The target is the hemin binding protein of Legionella spiritensis.

Target sequence: MTFTAKIAALAGSFLFAGAISAATPNLPACPDAGAIKAQGLSMAEQLLPGMYIAYDVGQYNTEGFWFFGIGPVEAEDENAALVSGNKSLTTLSGQPTAEQDEDGNIYCAYSLSDANMQAYAVEISGSLSKARFRHYFHK

Starting minibinder sequence: SSIKGQIEDLVVQIANAPQGEKRPLYKKLKKLVEKNPEDFVEYVEDFESAPYIDNDKLEVILVLMHILGLN

The predicted pose of the binder on its target:
Amino acid sequence: MTFTAKIAALAGSFLFAGAISAATPNLPACPDAGAIKAQGLSMAEQLLPGMYIAYDVGQYNTEGFWFFGIGPVEAEDENAALVSGNKSLTTLSGQPTAEQDEDGNIYCAYSLSDANMQAYAVEISGSLSKARFRHYFHK
Amino acid sequence: SSIKGQIEDLVVQIANAPQGEKRPLYKKLKKLVEKNPEDFVEYVEDFESAPYIDNDKLEVILVLMHILGLN
Repeated sequence: MTFTAKIAALAGSFLFAGAISAATPNLPACPDAGAIKAQGLSMAEQLLPGMYIAYDVGQYNTEGFWFFGIGPVEAEDENAALVSGNKSLTTLSGQPTAEQDEDGNIYCAYSLSDANMQAYAVEISGSLSKARFRHYFHK
Repeated sequence: SSIKGQIEDLVVQIANAPQGEKRPLYKKLKKLVEKNPEDFVEYVEDFESAPYIDNDKLEVILVLMHILGLN
């Protein structure tokens, strides 16, 4: 099932395991956690039975566009997942340095008080391009 | 009343909607686009070639692209 693979790939520390070019000096600044919290999350997507990503897209006071998501969120449906995700979002913290994964995607990893959930911002580059946000949540 | 016009109207509506009201509008837009994929392609092409890009609309289009699995 694609949702199982998505959660396992993301939760499997794909973004943290890498000899990812975290030290590349030309990467953009990550969105401020305050800007992300101010916008909130408008959508949720099922990854596994009972598990979701709560997410949104925004500039978050940067010059670029970012896909920001929190997951896995345990919930009975999308509405419950969105409520729970927005509650967890209130604990968002960290001033990450942008990192680059093996596919060249630029991402920022943030902290939440619930250590069972992960929070990422992934930069959207190019014109309305393809499956980049799914990469972090759909592997 | 064109399909591209209907797509634009929903995009604008979502961009202006309160956060808690966006999800059902996205589902409505998803259905419209799934039934009219060529009109959506034309809408995006027109949007990208405009001399000015409305960033609030772009955010909506990017969420929609994710929902459709085109991202």

All structures and binding outcomes here are computed, not measured, and reflect a model's judgement of each interface.

## Variant 1: Y26I and V63S

Y26I and V63S together give a far poorer predicted binder than the starting design. Y26, on binder helix 2, rests against target M43, while V63, on helix 4, covers target V57. Both edits shrink a side chain and probably leave this hydrophobic patch less well covered. The variant cannot be placed reliably, and the two effects cannot be separated.

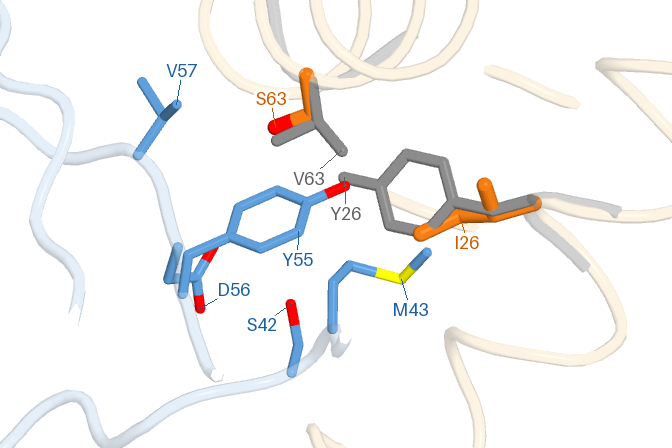
Y26I and V63S overlaid on the earlier pose near target M43 and V57, with old side chains gray, new ones orange and target residues blue. Here and below, any dashes link polar atoms that lie close in one sampled model; the text follows the consensus of the predictions, so the two can differ.

## Variant 2: K27Y, E48M, L62W and N71E

With K27Y, E48M, L62W and N71E, predicted binding is much poorer. Binder K27 had formed a salt bridge with target E78, and binder E48 and L62 lay against target L128 and the V57/F65/I124 cluster, respectively. Lost charge pairing or a crowded tryptophan could be responsible, but there is no dependable pose to check.

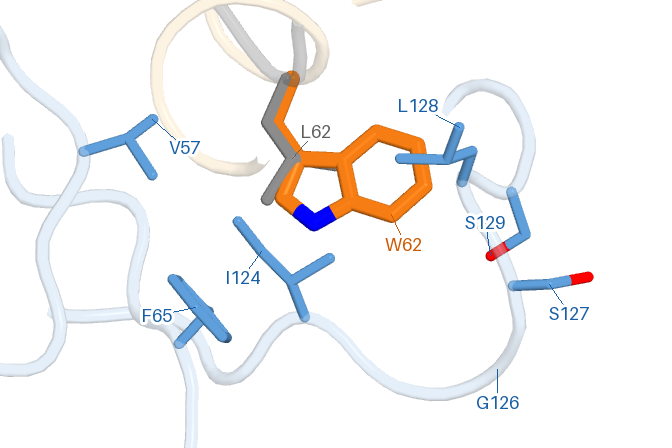
L62W superposed on the earlier pose, among target V57, F65, I124 and L128.

## Variant 3: H66F

H66F leaves predicted binding about the same and is not kept. On helix 4, the histidine hydrogen-bonds to target E45 and leans on target Y55 and F67. Phenylalanine gives up that bond, keeps the aromatic neighbours and adds target K130 and F133. The binder also shifts, bringing helix 3 against target F3, K6 and I7, so gains may offset the loss.

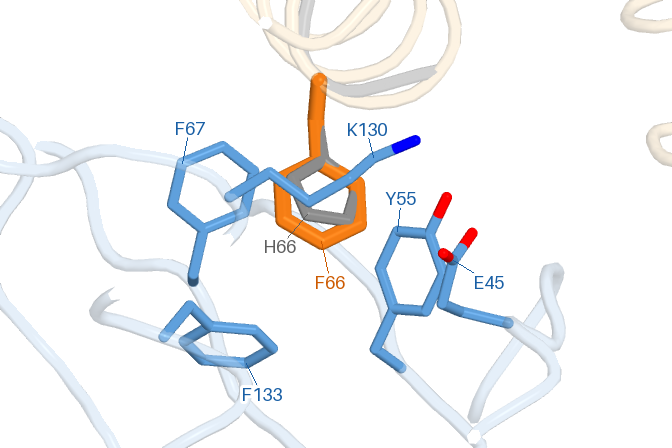
H66F with the old binder laid onto the new pose, beside target E45, Y55, F67 and F133.

## Variant 4: E59D and N71S

The pair E59D and N71S makes a much poorer predicted binder, with no trustworthy placement. Binder E59, on helix 4, lies along target V57, G58 and F65 and hydrogen-bonds to the backbone of target Q59. Aspartate keeps the charge but may lack the reach. The binder's terminal N71 only grazes the target, though its edit cannot be excluded as a cause.

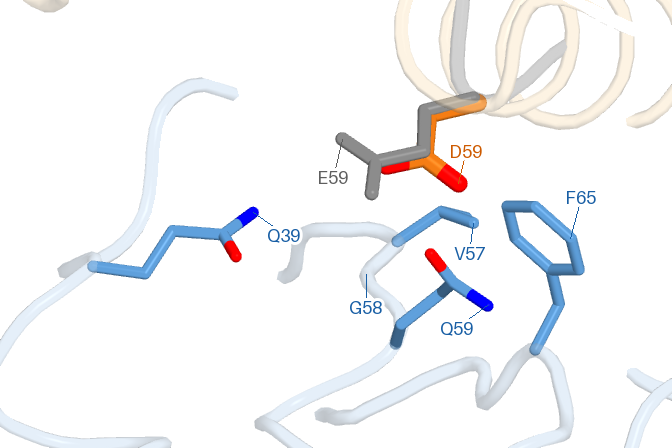
E59D overlaid on the earlier pose, near target V57, G58, Q59 and F65.

## Variant 5: L70Y

Predicted binding is essentially unchanged by L70Y. In the binder's tail, leucine just brushes target S129, whereas tyrosine settles against target Y136 and F137. The added aromatic contact brings no evident benefit, and the starting design remains the running best.

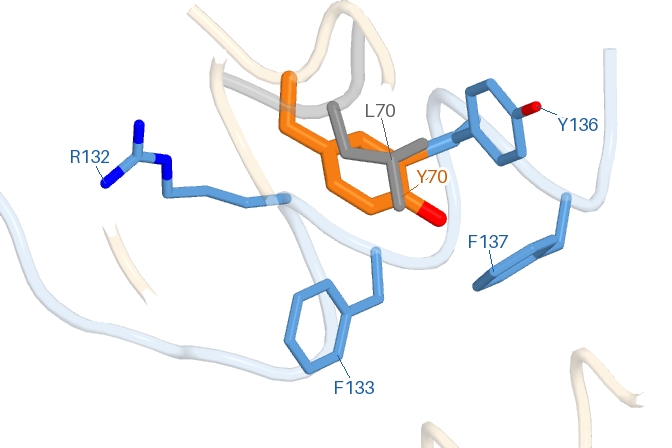
L70Y beside target R132, F133, Y136 and F137.

## Variant 6: V63Y

V63Y alone yields a far poorer predicted binder. Valine sits directly on target V57, and with tyrosine there the model finds no convincing arrangement. A large, rigid ring probably cannot fit where helix 4 meets the target's strands.

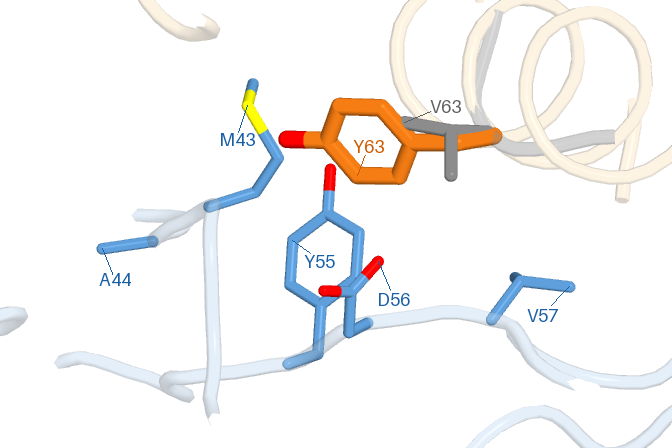
V63Y superposed on the earlier pose, facing target M43, Y55, D56 and V57.

## Variant 7: Q19A

The single edit Q19A makes predicted binding much poorer. From helix 2, the glutamine hydrogen-bonds to the target backbone at Q39 and G40 and to target D56, while touching target L41 and S42. An alanine side chain can make none of those bonds. The pose becomes uncertain, suggesting that this polar network anchors the binder.

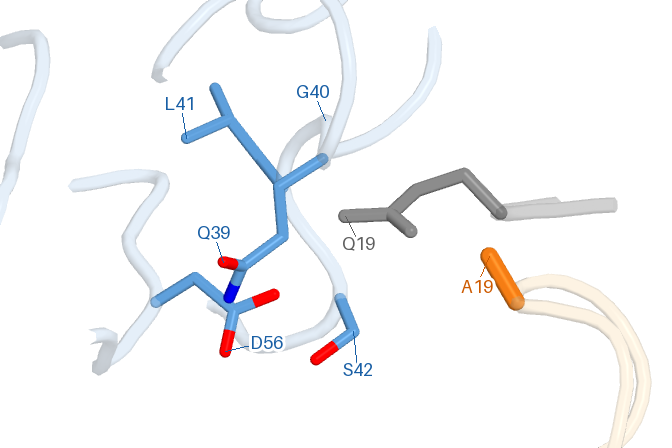
Q19A with target Q39, G40, L41, S42 and D56.

## Variant 8: I67E and N71Q

Combining I67E with N71Q produces a far poorer predicted binder that lacks a reliable pose. Binder I67, on helix 4, contacts target M43, while binder N71 only skims target S129 and R132. Putting a carboxylate against methionine is the likelier problem, although neither edit is tested alone.

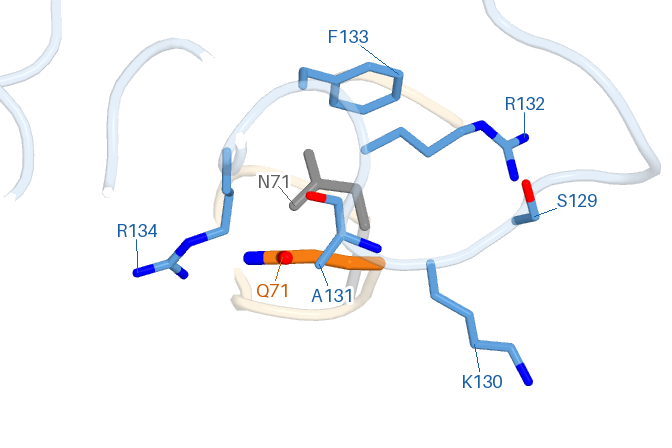
N71Q overlaid on the earlier pose, near target S129, K130 and R132.

## Variant 9: R23Q, V41K, L58D and L70I

R23Q, V41K, L58D and L70I leave the design a much poorer predicted binder. Binder R23 had paired with target E78 and hydrogen-bonded to target N79, and binder L58 lay against target F65 and L128. The other edited positions had little or no contact. Losing the salt bridge and charging a hydrophobic contact are both plausible costs, but the new placement is too uncertain to say.

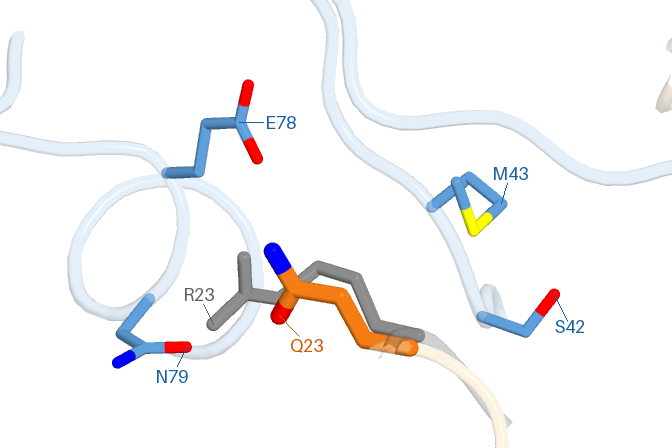
R23Q set on the earlier pose, beside target M43, E78 and N79.

## Variant 10: L70D

L70D gives a better predicted binder and becomes the running best. The residue itself merely trades a glancing contact with target S129 for equally faint ones with target A8 and K130. However, the pose shifts: on helix 3, binder P37 meets target F3, binder E38 forms a salt bridge with target K6, and binder V41 reaches target L10. These contacts may account for the gain, though the aspartate's own do not explain the move.

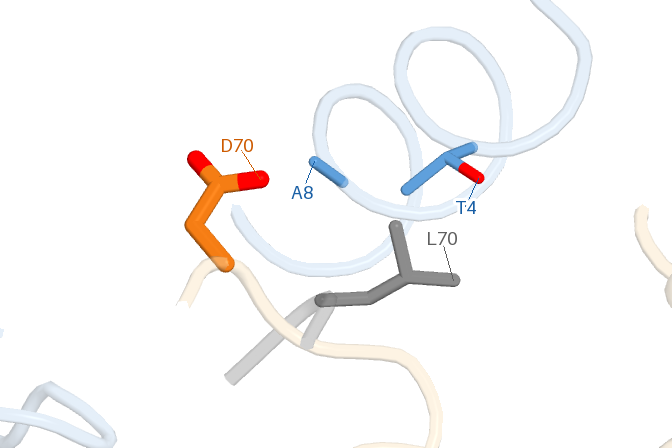
L70D with the old binder laid onto the new pose, near target T4 and A8.

## Variant 11: P37A

Added to the L70D design, P37A makes a far poorer predicted binder. The proline had rested on target F3 and I7, and without it the complex is no longer confidently modelled. Its ring may supply useful hydrophobic contact, shape the start of helix 3, or both.

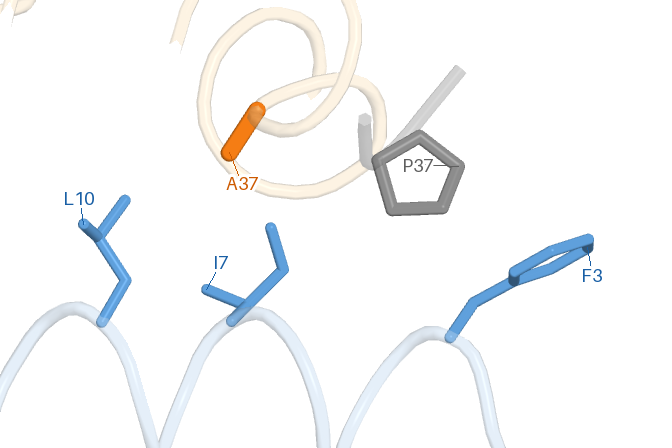
P37A overlaid on the earlier pose, with target F3, I7 and L10.

## Variant 12: V63N and L68A

Predicted binding is much poorer with V63N and L68A, and no clear pose emerges. Binder V63 still covers target V57 in the running best, whereas binder L68 hardly reaches target T4. As with serine earlier, a polar group at 63 seems ill suited to this surface, though both trials include a second edit.

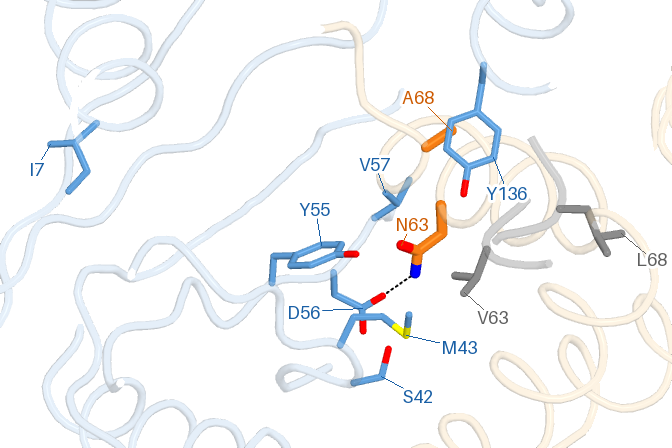
V63N and L68A with target I7, M43, Y55, V57 and Y136.

## Variant 13: N55Q, E59R, V63M and D70L

N55Q, E59R, V63M and the reversion D70L together make a better predicted binder. Binder R59 keeps contact with target V57 and F65, adds a salt bridge to target D56, and hydrogen-bonds to the target backbone at V57 instead of Q59. Binder M63 extends beyond target V57 to M43, Y55 and D56, its flexible chain perhaps fitting where tyrosine could not. Binder Q55 stays on target F65 but loses the bond to target Q59.

The pose moves again. Helix 3 exchanges target F3, K6 and L10 for F133 and F137, and the restored binder L70 lies against target F133 and Y136. No edit can be credited alone, and all are carried forward.

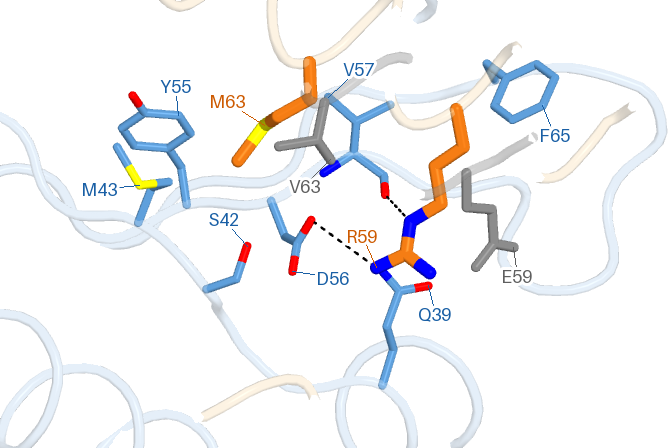
E59R and V63M among target Q39, M43, Y55, D56, V57 and F65.

## Variant 14: L58M and I67M

With L58M and I67M, the design is a better predicted binder and takes over as the running best. Both helix 4 positions keep their partners, target F65 and L128 for M58 and target M43 for M67. Elsewhere, hydrogen bonds form between binder R23 and target N79 and between binder Q55 and target Q59. The methionines may let the interface settle more closely, but their unchanged partners offer no direct explanation.

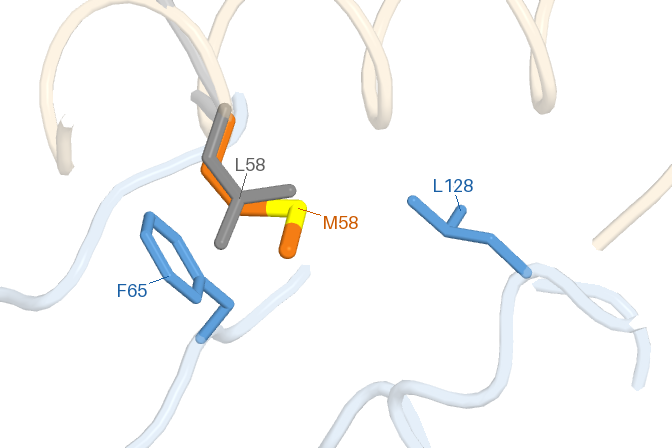
L58M beside target F65 and L128.

## Variant 15: Y26L, K27V, Q55N and R59M

A far poorer predicted binder results from Y26L, K27V, Q55N and R59M. Much of the nonpolar contact survives, with binder L26 on target M43 and binder M59 along target V57, G58 and F65. What disappears is mainly polar: the salt bridges from binder K27 to target E78 and from binder R59 to target D56, plus hydrogen bonds to target V57 and Q59. Hydrophobic contact alone appears not to replace them.

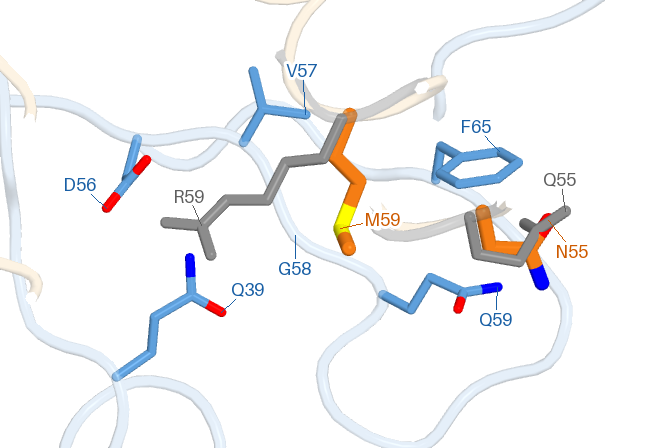
R59M and Q55N near target D56, V57, Q59 and F65.

## Variant 16: V41L, Q55F, R59Q and H66F

V41L, Q55F, R59Q and H66F make a poorer predicted binder than the running best. Glutamine at binder position 59 preserves the bond to the backbone of target V57 but not the salt bridge to target D56. The new phenylalanines forfeit hydrogen bonds to target Q59 and E45. As the pose shifts, binder L41 and L70 both leave target F133, so the cost may be spread over several sites.

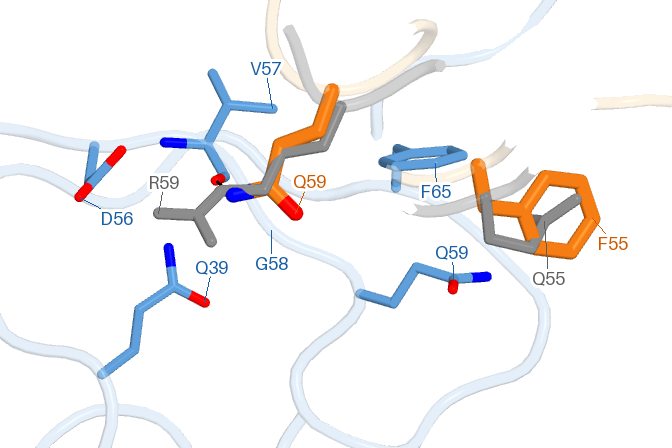
R59Q and Q55F with target D56, V57, Q59 and F65.

## Variant 17: P37E, R59F, M65I and L68F

The set P37E, R59F, M65I and L68F is a much poorer predicted binder, with no credible pose. Phenylalanine cannot reproduce the salt bridge from binder R59 to target D56, and glutamate puts a charge where binder P37 met target F137. Binder M65 had also contacted target L128 and F133, while binder L68 was peripheral. The individual contributions remain unresolved.

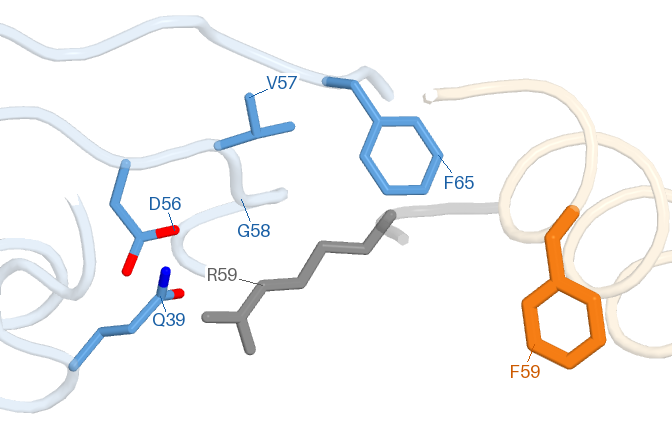
R59F superposed on the earlier pose, near target Q39, D56, V57 and F65.

## The final design

The overall best is variant 14, a far better predicted binder than the start, with a confidently modelled interface. It carries N55Q, L58M, E59R, V63M and I67M, all on helix 4.

Final sequence: SSIKGQIEDLVVQIANAPQGEKRPLYKKLKKLVEKNPEDFVEYVEDFESAPYIDQDKMRVILMLMHMLGLN

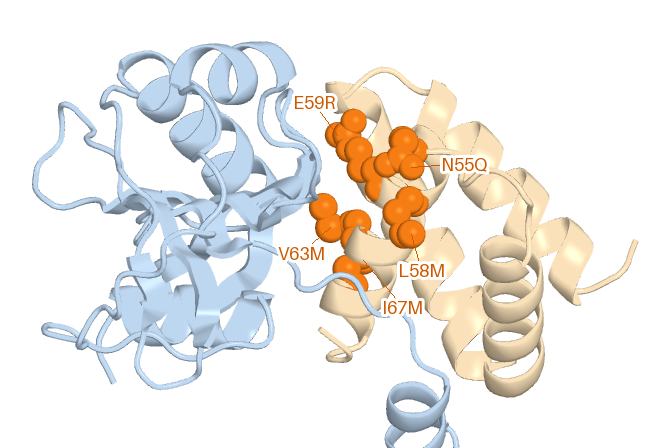
The whole final complex, with the target pale blue, the binder pale orange and side chains that differ from the start as orange spheres.

## What this target wants

The predictions favor flexible hydrophobic side chains along binder helix 4. Methionines at 63 and 67 cover the target's strand surface around M43, Y55 and V57, while binder M58, L62 and M65 cover target F65, I124 and L128. Binder P37, F40, V41 and L70 extend this surface onto the target's aromatic F133, Y136 and F137.

They also favor well-placed polar groups around that core: glutamine at binder 19 for the target backbone at Q39 and G40, arginine at 59 for target D56, and positive side chains at 23 and 27 for target E78. Of these, only Q19 is tested alone. Binder positions 66 and 70 appear more tolerant, although edits there can move the pose.

The predictions argue against trimming binder Q19 or P37 to alanine and against a bulky ring at 63. Less directly, the combined edits suggest avoiding small polar residues at 63, acids at 58 and 67, tryptophan at 62, and neutral replacements for the side chains that pair with target D56 and E78.